Q: What surface does this minibinder cover on its target, an EfeO-type cupredoxin-like domain-containing protein from Novosphingobium sp. Leaf2?

Target: MLAMVPAVAAAQPANAQSVTRIDVELSSFKIMPETITLDHGKSYVLHIANTSTSGHNFVAKGFFAASRGVKPPLSSDGKIELGGGESVDIKLIAPAPGRYDVHCSHLMHSTFGMKGTIIVR

Starting binder: SSLEREIRKLISLFFKRKIKKAKKKGKKKAAAKLKAMAEKLLSDDFFREFMRSNPPEEVREAMERALQ

Backbone model:
């Protein structure tokens, strides 16, 4: 009597590492959530979306420079420009614990409140 | 427009409050920088360009949030 193990039962995902998604909204002189909390060394996908009709950017030079494995590669100024309705996914490994400033650098936007913080624990 | 006049008043109040706070803390350089920024933003040419680049209703909402 031969017991056959179904080959289908061995089809486990070869790489089951979880990648946490963080949704970030740019709109109306706001970055939402205003505070983003990450755990050092964990892998993330930042989904950054401009839900407004006007252009905004996500500027996080210190955070991206300190992060590892950033994909796609970003310009050295750490500035992600998004037209109205545009979005992007940024993969990274969270950097050393600390506070990292985020803002929109469009004229007067950060002055009027379009800023935030990434806290890495 | 009446909305733009309202926005000018809100921006003016925003800067007045920040300048007053800076002066109370003895931060003369910060107060002068804020005053220059307000004068530049509220100049006719710069204000018109700013309002072209930013929807008026979004600017009003941002100012109201900042003044809360």
């Amino acid at each position: 009597m031969l017991a056959m193990v179904p080959a289908v039962a061995a089809a486990q995902p070869a790489n089951a590492q979880s990648v946490t998604r963080i949704d970030v909204e740019l709109s109306s002189f706001k970055i939402m959530p205003e505070t983003i909390t990450l755990d050092h060394g964990k892998s993330y996908v930042l989904h950054i979306a401009n839900t407004s009709t006007s252009g905004h950017n996500f500027v996080a030079k210190g955070f991206f420079a300190a992060s590892r494995g950033v994909k796609p590669p970003l310009s050295s100024d750490g500035k992600i420009e998004l037209g109205g309705g545009e979005s992007v996914d940024i993969k990274l490994i969270a950097p050393a614990p600390g506070r990292y400033d985020v803002h929109c650098s469009h004229l007067m936007h950060s002055t009027f409140g379009m800023k935030g913080t990434i806290i890495v624990r | 427009s009446s909305l733009e006049r309202e926005i000018r008043k809100l921006i003016s109040l925003f800067f007045k409050r920040k300048i007053k706070k800076a002066k109370k803390k003895g931060k003369k350089k910060a107060a002068a920088k804020l005053k220059a920024m307000a004068e530049k933003l509220l100049s006719d040419d710069f204000f018109r360009e700013f309002m072209r680049s930013n929807p008026p209703e979004e600017v009003r909402e941002a100012m109201e949030r900042a003044l809360q």

A: It covers a hydrophobic patch formed by target Phe29, Leu107, Met108 and Phe112, beside a polar loop containing target Ser52, Thr53 and Ser54. All structures and binding effects here are computed, not measured.

Q: Call the best design so far the parent. What happens with the binder swaps Met37Gln, Leu41Ile and Pro55Asp?

A: Met37 and Leu41 lie against target Met108, Leu41 also meets target Phe112, and Pro55 grazes the polar loop. The variant brings a large predicted gain and becomes the parent. Ile41 keeps the Met108 contact, while Gln37 only brushes the patch. Asp55 rests on target Thr53, and its backbone hydrogen-bonds to target Ser54. Binder Glu58 also engages that loop, so better polar anchoring may explain the combined effect.

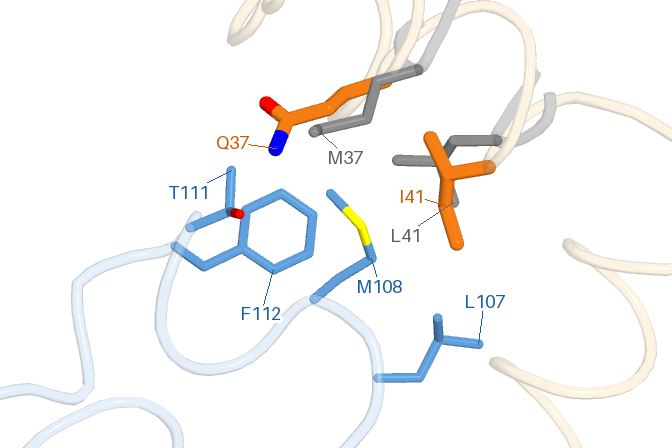
Leu41Ile and Met37Gln are shown with target Leu107, Met108, Thr111 and Phe112, with old side chains gray, new ones orange and target residues blue. In every panel, a dashed line is a polar contact in that particular model; the text counts only contacts that most of the models share.

Q: What about Leu13Glu with Ala66Leu?

A: Neither original residue has a steady target contact. Predicted binding is improved, and both swaps carry forward. Glu13 stays off the interface, but Leu66 reaches target Phe112, plausibly covering aromatic surface that alanine is too short to bury.

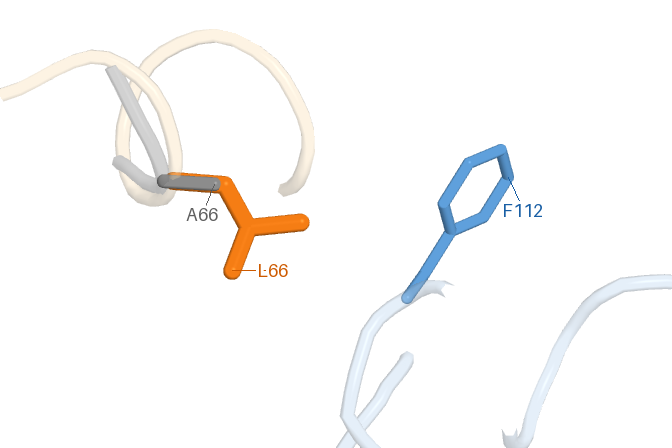
Ala66Leu is shown with target Phe112.

Q: And Val59Ala with Ala62Leu?

A: Ala62 sits against target Phe29, which Val59 grazes. The predicted loss is large, so the parent stays. No reliable bound arrangement emerges. Leucine may crowd the ring, though its effect cannot be separated from trimming Val59.

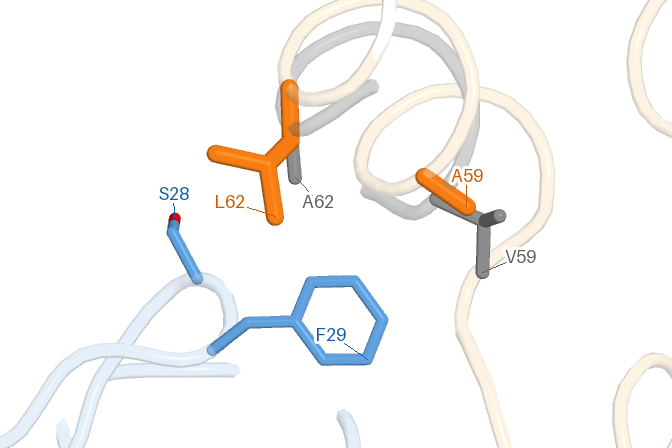
Ala62Leu and Val59Ala appear with target Ser28 and Phe29.

Q: How do Lys40Phe, Arg60Leu and Leu66Asn fare?

A: Of the original residues, only Leu66 has a steady partner, target Phe112. The variant is predicted to bind more weakly and is dropped. Phe40 skims target Leu107, and Asn66 still meets Phe112, adding a hydrogen bond to its backbone. An amide may cover that ring less well than leucine, and binder Glu58 also loses some contacts.

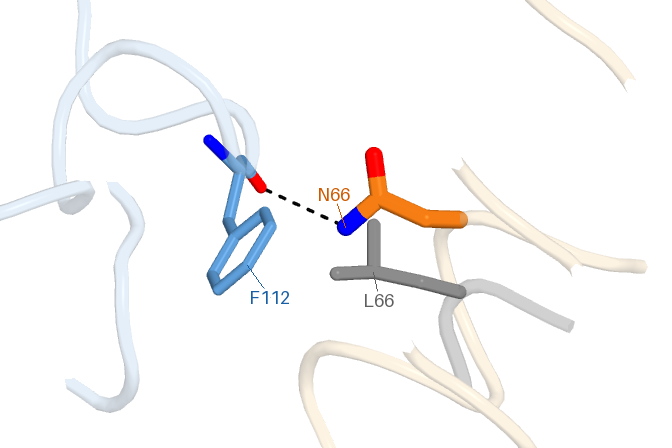
Leu66Asn is drawn with target Phe112.

Q: What do Glu39Lys, Arg52Lys and Arg60Leu do?

A: None of the replaced residues steadily touches the target. Predicted binding is greatly reduced, and the parent stands. The replacements make no steady contact either. Binder Asp55 stops resting on target Thr53, but the contacts do not explain so large a change.

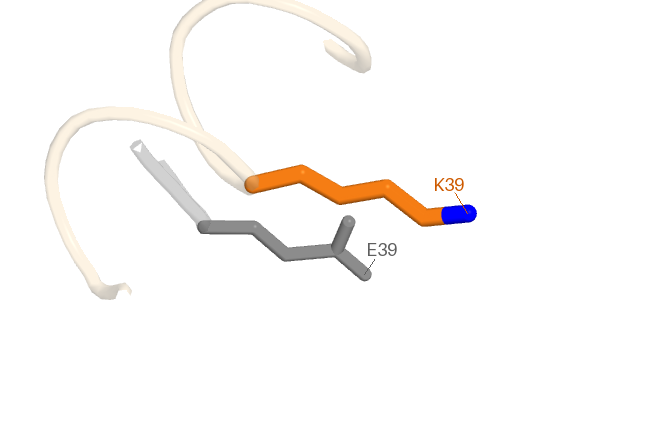
Glu39Lys is shown, with no target residue near enough to draw.

Q: What about Asn54Leu, Asp55Glu and Leu66Trp?

A: Asn54 touches target Ser54 and hydrogen-bonds to target His109, Asp55 holds the polar loop, and Leu66 meets target Phe112. A large predicted loss leaves the parent in place. The variant cannot be placed with confidence. Leucine's side chain cannot hydrogen-bond and tryptophan is bulky, so lost polar pairing or crowding could contribute.

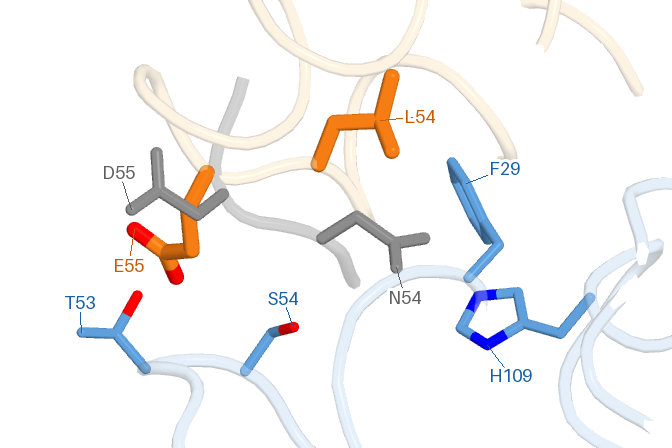
Asn54Leu and Asp55Glu appear with target Phe29, Thr53, Ser54 and His109.

Q: And Asn54Gln, Glu58Ser and Ala62Val?

A: Asn54 bonds to target His109, Glu58 hydrogen-bonds to target Ser28, Thr53 and Ser54, and Ala62 meets target Phe29. This variant is predicted to bind far more weakly and is set aside. The binder shifts: Gln54 and Ser58 only graze the target, Val62 lands on target Met108, and binder Ile11, Phe15 and Phe50 leave target Phe112. The original residues probably help set the binder's alignment.

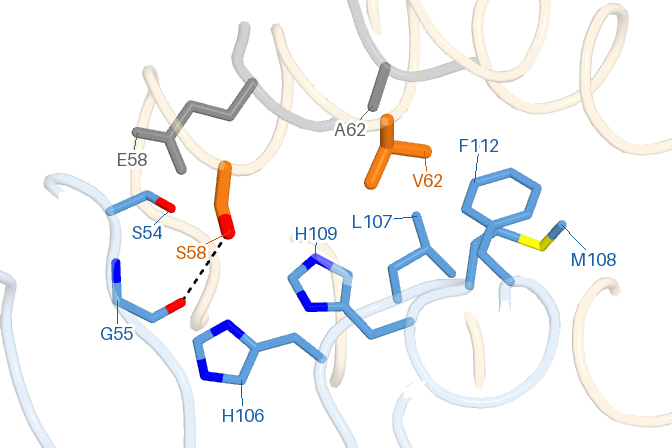
Glu58Ser and Ala62Val appear with target Ser54, Gly55, His106, Met108 and neighbors, the old binder overlaid on the new pose.

Q: What follows from Asn54Thr, Asp55Phe and Ala62Phe?

A: The parent residues engage the target's His109, polar loop and Phe29, respectively. Predicted binding falls sharply, and nothing is kept. There is no dependable model of the complex, though large rings may fit poorly where aspartate and alanine sit.

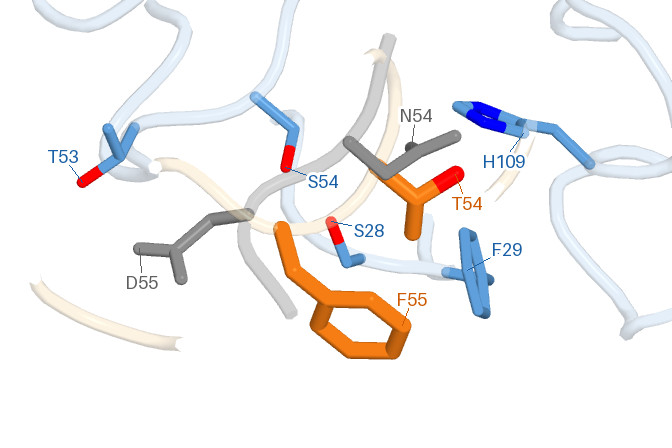
Asn54Thr and Asp55Phe are overlaid on the parent's pose, with target Ser28, Phe29, Thr53, Ser54 and His109.

Q: How about Glu58Gln with Arg65Gln?

A: Glu58 bonds to side chains and backbone in the polar loop. Arg65 bonds to target Ser28's backbone and lies against target Lys30, despite their like charges. The pair gives a large predicted loss and is dropped. Gln58 retains only hydrogen bonding to target Thr53, and Gln65 has no steady partner. Both carboxylate oxygens of glutamate accept hydrogen bonds, which may suit this donor-rich loop better than an amide.

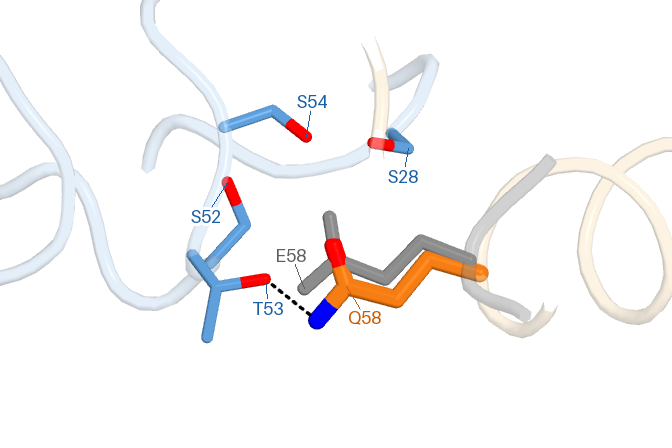
Glu58Gln is shown with target Ser28, Ser52, Thr53 and Ser54.

Q: What about Phe15Pro, Gln37Asn and Phe50Val?

A: Phe15 covers target Met108, Thr111 and Phe112, Gln37 grazes Thr111, and Phe50 meets Phe112. Predicted binding is much reduced, so the parent remains. No trustworthy placement results. Proline may disrupt the first helix, while valine offers less hydrophobic surface than phenylalanine.

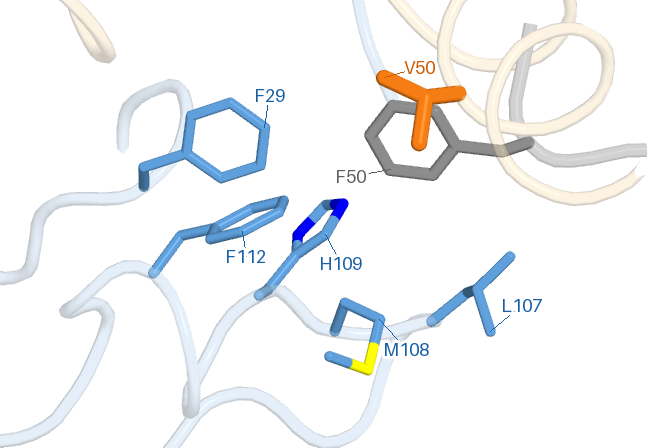
Phe50Val appears with target Phe29, Leu107, Met108, His109 and Phe112.

Q: And Phe14Val, Glu58Gln and Arg65Trp?

A: Phe14 touches target Phe112, Glu58 holds the polar loop, and Arg65 meets target Ser28 and Lys30. The variant is discarded with a large predicted loss. Val14 and Trp65 lack steady contacts, and Gln58 merely skims the loop, suggesting that hydrophobic and polar anchoring both suffer.

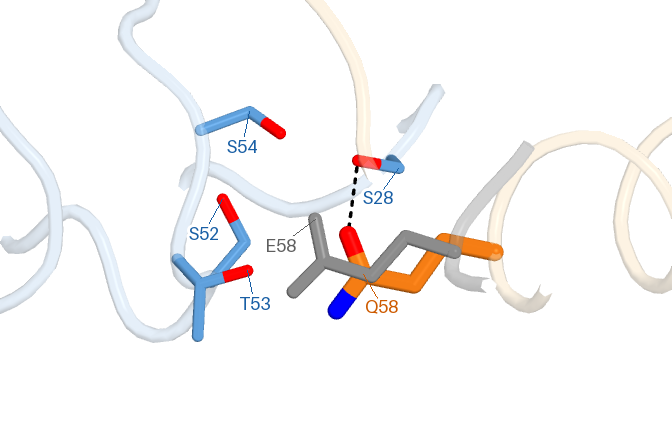
Glu58Gln is drawn with target Ser28, Ser52, Thr53 and Ser54.

Q: What do Glu4Leu, Glu49Leu and Arg52Lys do?

A: None of these positions has a steady target contact. The variant is predicted to bind more tightly and becomes the parent. The new residues also stay off the target, so contacts offer no explanation. Altered charge or helix stability is a possibility.

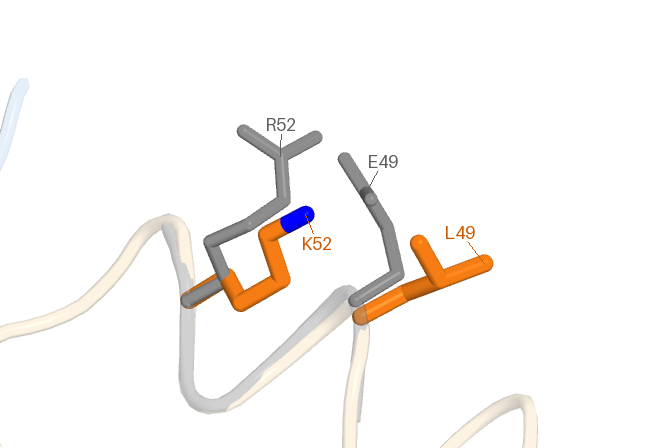
Glu49Leu and Arg52Lys are shown, with no target residue near enough to draw.

Q: How do Lys9Arg and Lys40Phe fare?

A: Neither lysine steadily contacts the target. Predicted binding is essentially unchanged, and the parent is retained. Arg9 stays clear, while Phe40 settles against target Leu107, apparently adding little at this edge of the patch.

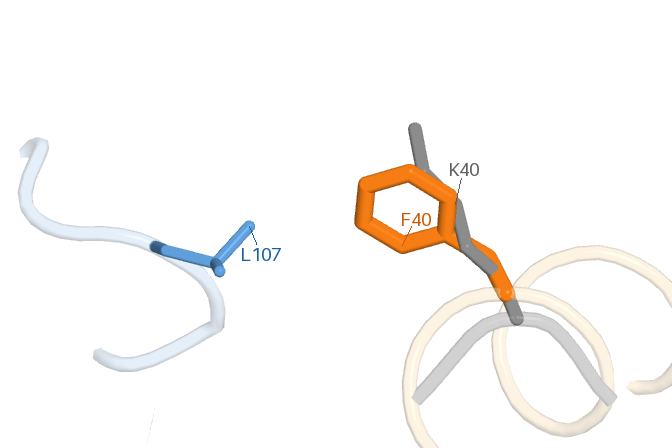
Lys40Phe appears with target Leu107.

Q: What about Phe14Ile, Phe15Tyr and Ile41Val?

A: Both phenylalanines meet target Phe112, and Phe15 and Ile41 meet target Met108. The predicted loss is large, and the swaps are dropped. Val41 keeps its contact, but Ile14 loses the target and Tyr15 only brushes it. Other binder residues gain contacts with target Phe29 and Met108, which seemingly cannot replace the first helix's close fit.

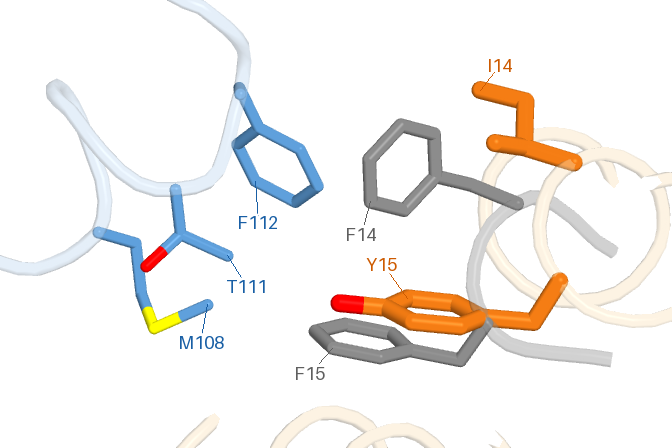
Phe15Tyr and Phe14Ile appear with target Met108, Thr111 and Phe112.

Q: And Asn54Leu with Met63Trp?

A: Asn54 bonds to target His109, and Met63 touches target Phe112. Predicted binding is far weaker, so the parent stays. Both replacements reach target Phe29, but the His109 bond disappears, as does binder Glu58's bond to target Thr53's backbone. Binder Ile11 and Phe15 also lose contacts. The added bulk may disturb more than it supplies.

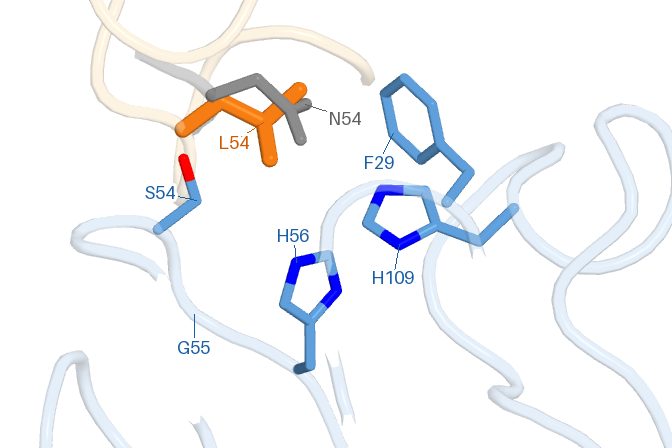
Asn54Leu is shown with target Phe29, Ser54, Gly55, His56 and His109.

Q: What happens with Gln37Asn, Phe50Tyr and Leu66Phe?

A: Gln37 grazes the patch, Phe50 meets target Met108 and Phe112, and Leu66 meets Phe112. This variant shows a large predicted loss and is not kept. Asn37 now rests on Met108, Tyr50 adds target Leu107, and Phe66 adds target Gly113. These contacts do not explain the result, though burying tyrosine's hydroxyl could be costly.

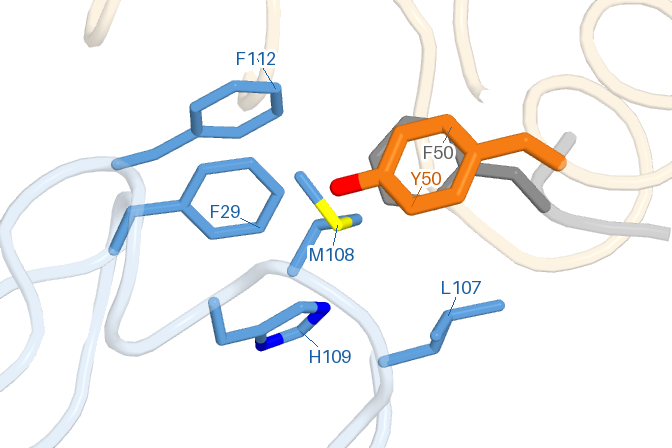
Phe50Tyr appears with target Phe29, Leu107, Met108, His109 and Phe112.

Q: Which design is best overall?

A: The one carrying Glu4Leu, Leu13Glu, Met37Gln, Leu41Ile, Glu49Leu, Arg52Lys, Pro55Asp and Ala66Leu. It has a confidently modelled interface and a large predicted gain over the start.

Final binder: SSLLREIRKLISEFFKRKIKKAKKKGKKKAAAKLKAQAEKILSDDFFRLFMKSNDPEEVREAMERLLQ

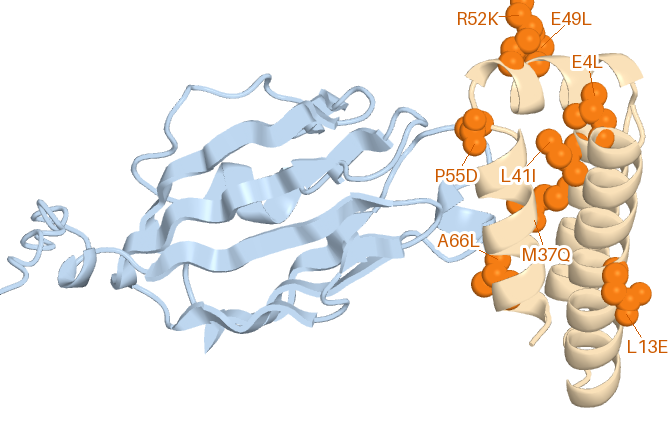
The final complex shows the target in pale blue and the binder in pale orange, with side chains changed from the start as orange spheres.

Q: What does this target want from a binder?

A: The predictions favor hydrophobic cover for target Met108 and Phe112, supplied by binder Phe14, Phe15 and Phe50 alongside the nonaromatic Ile11, Ile41, Met63 and Leu66, with little Ala62 against target Phe29. They also favor well-fitted polar partners: Asn54 for target His109, Asp55 and Glu58 for the polar loop, and Arg65 for target Ser28's backbone.

They disfavor variants that enlarge positions 62 or 63, put an amide or aromatic ring at 66, shrink or hydroxylate the interface phenylalanines, or replace those polar partners. Because the swaps come in groups, each single-position preference remains an inference.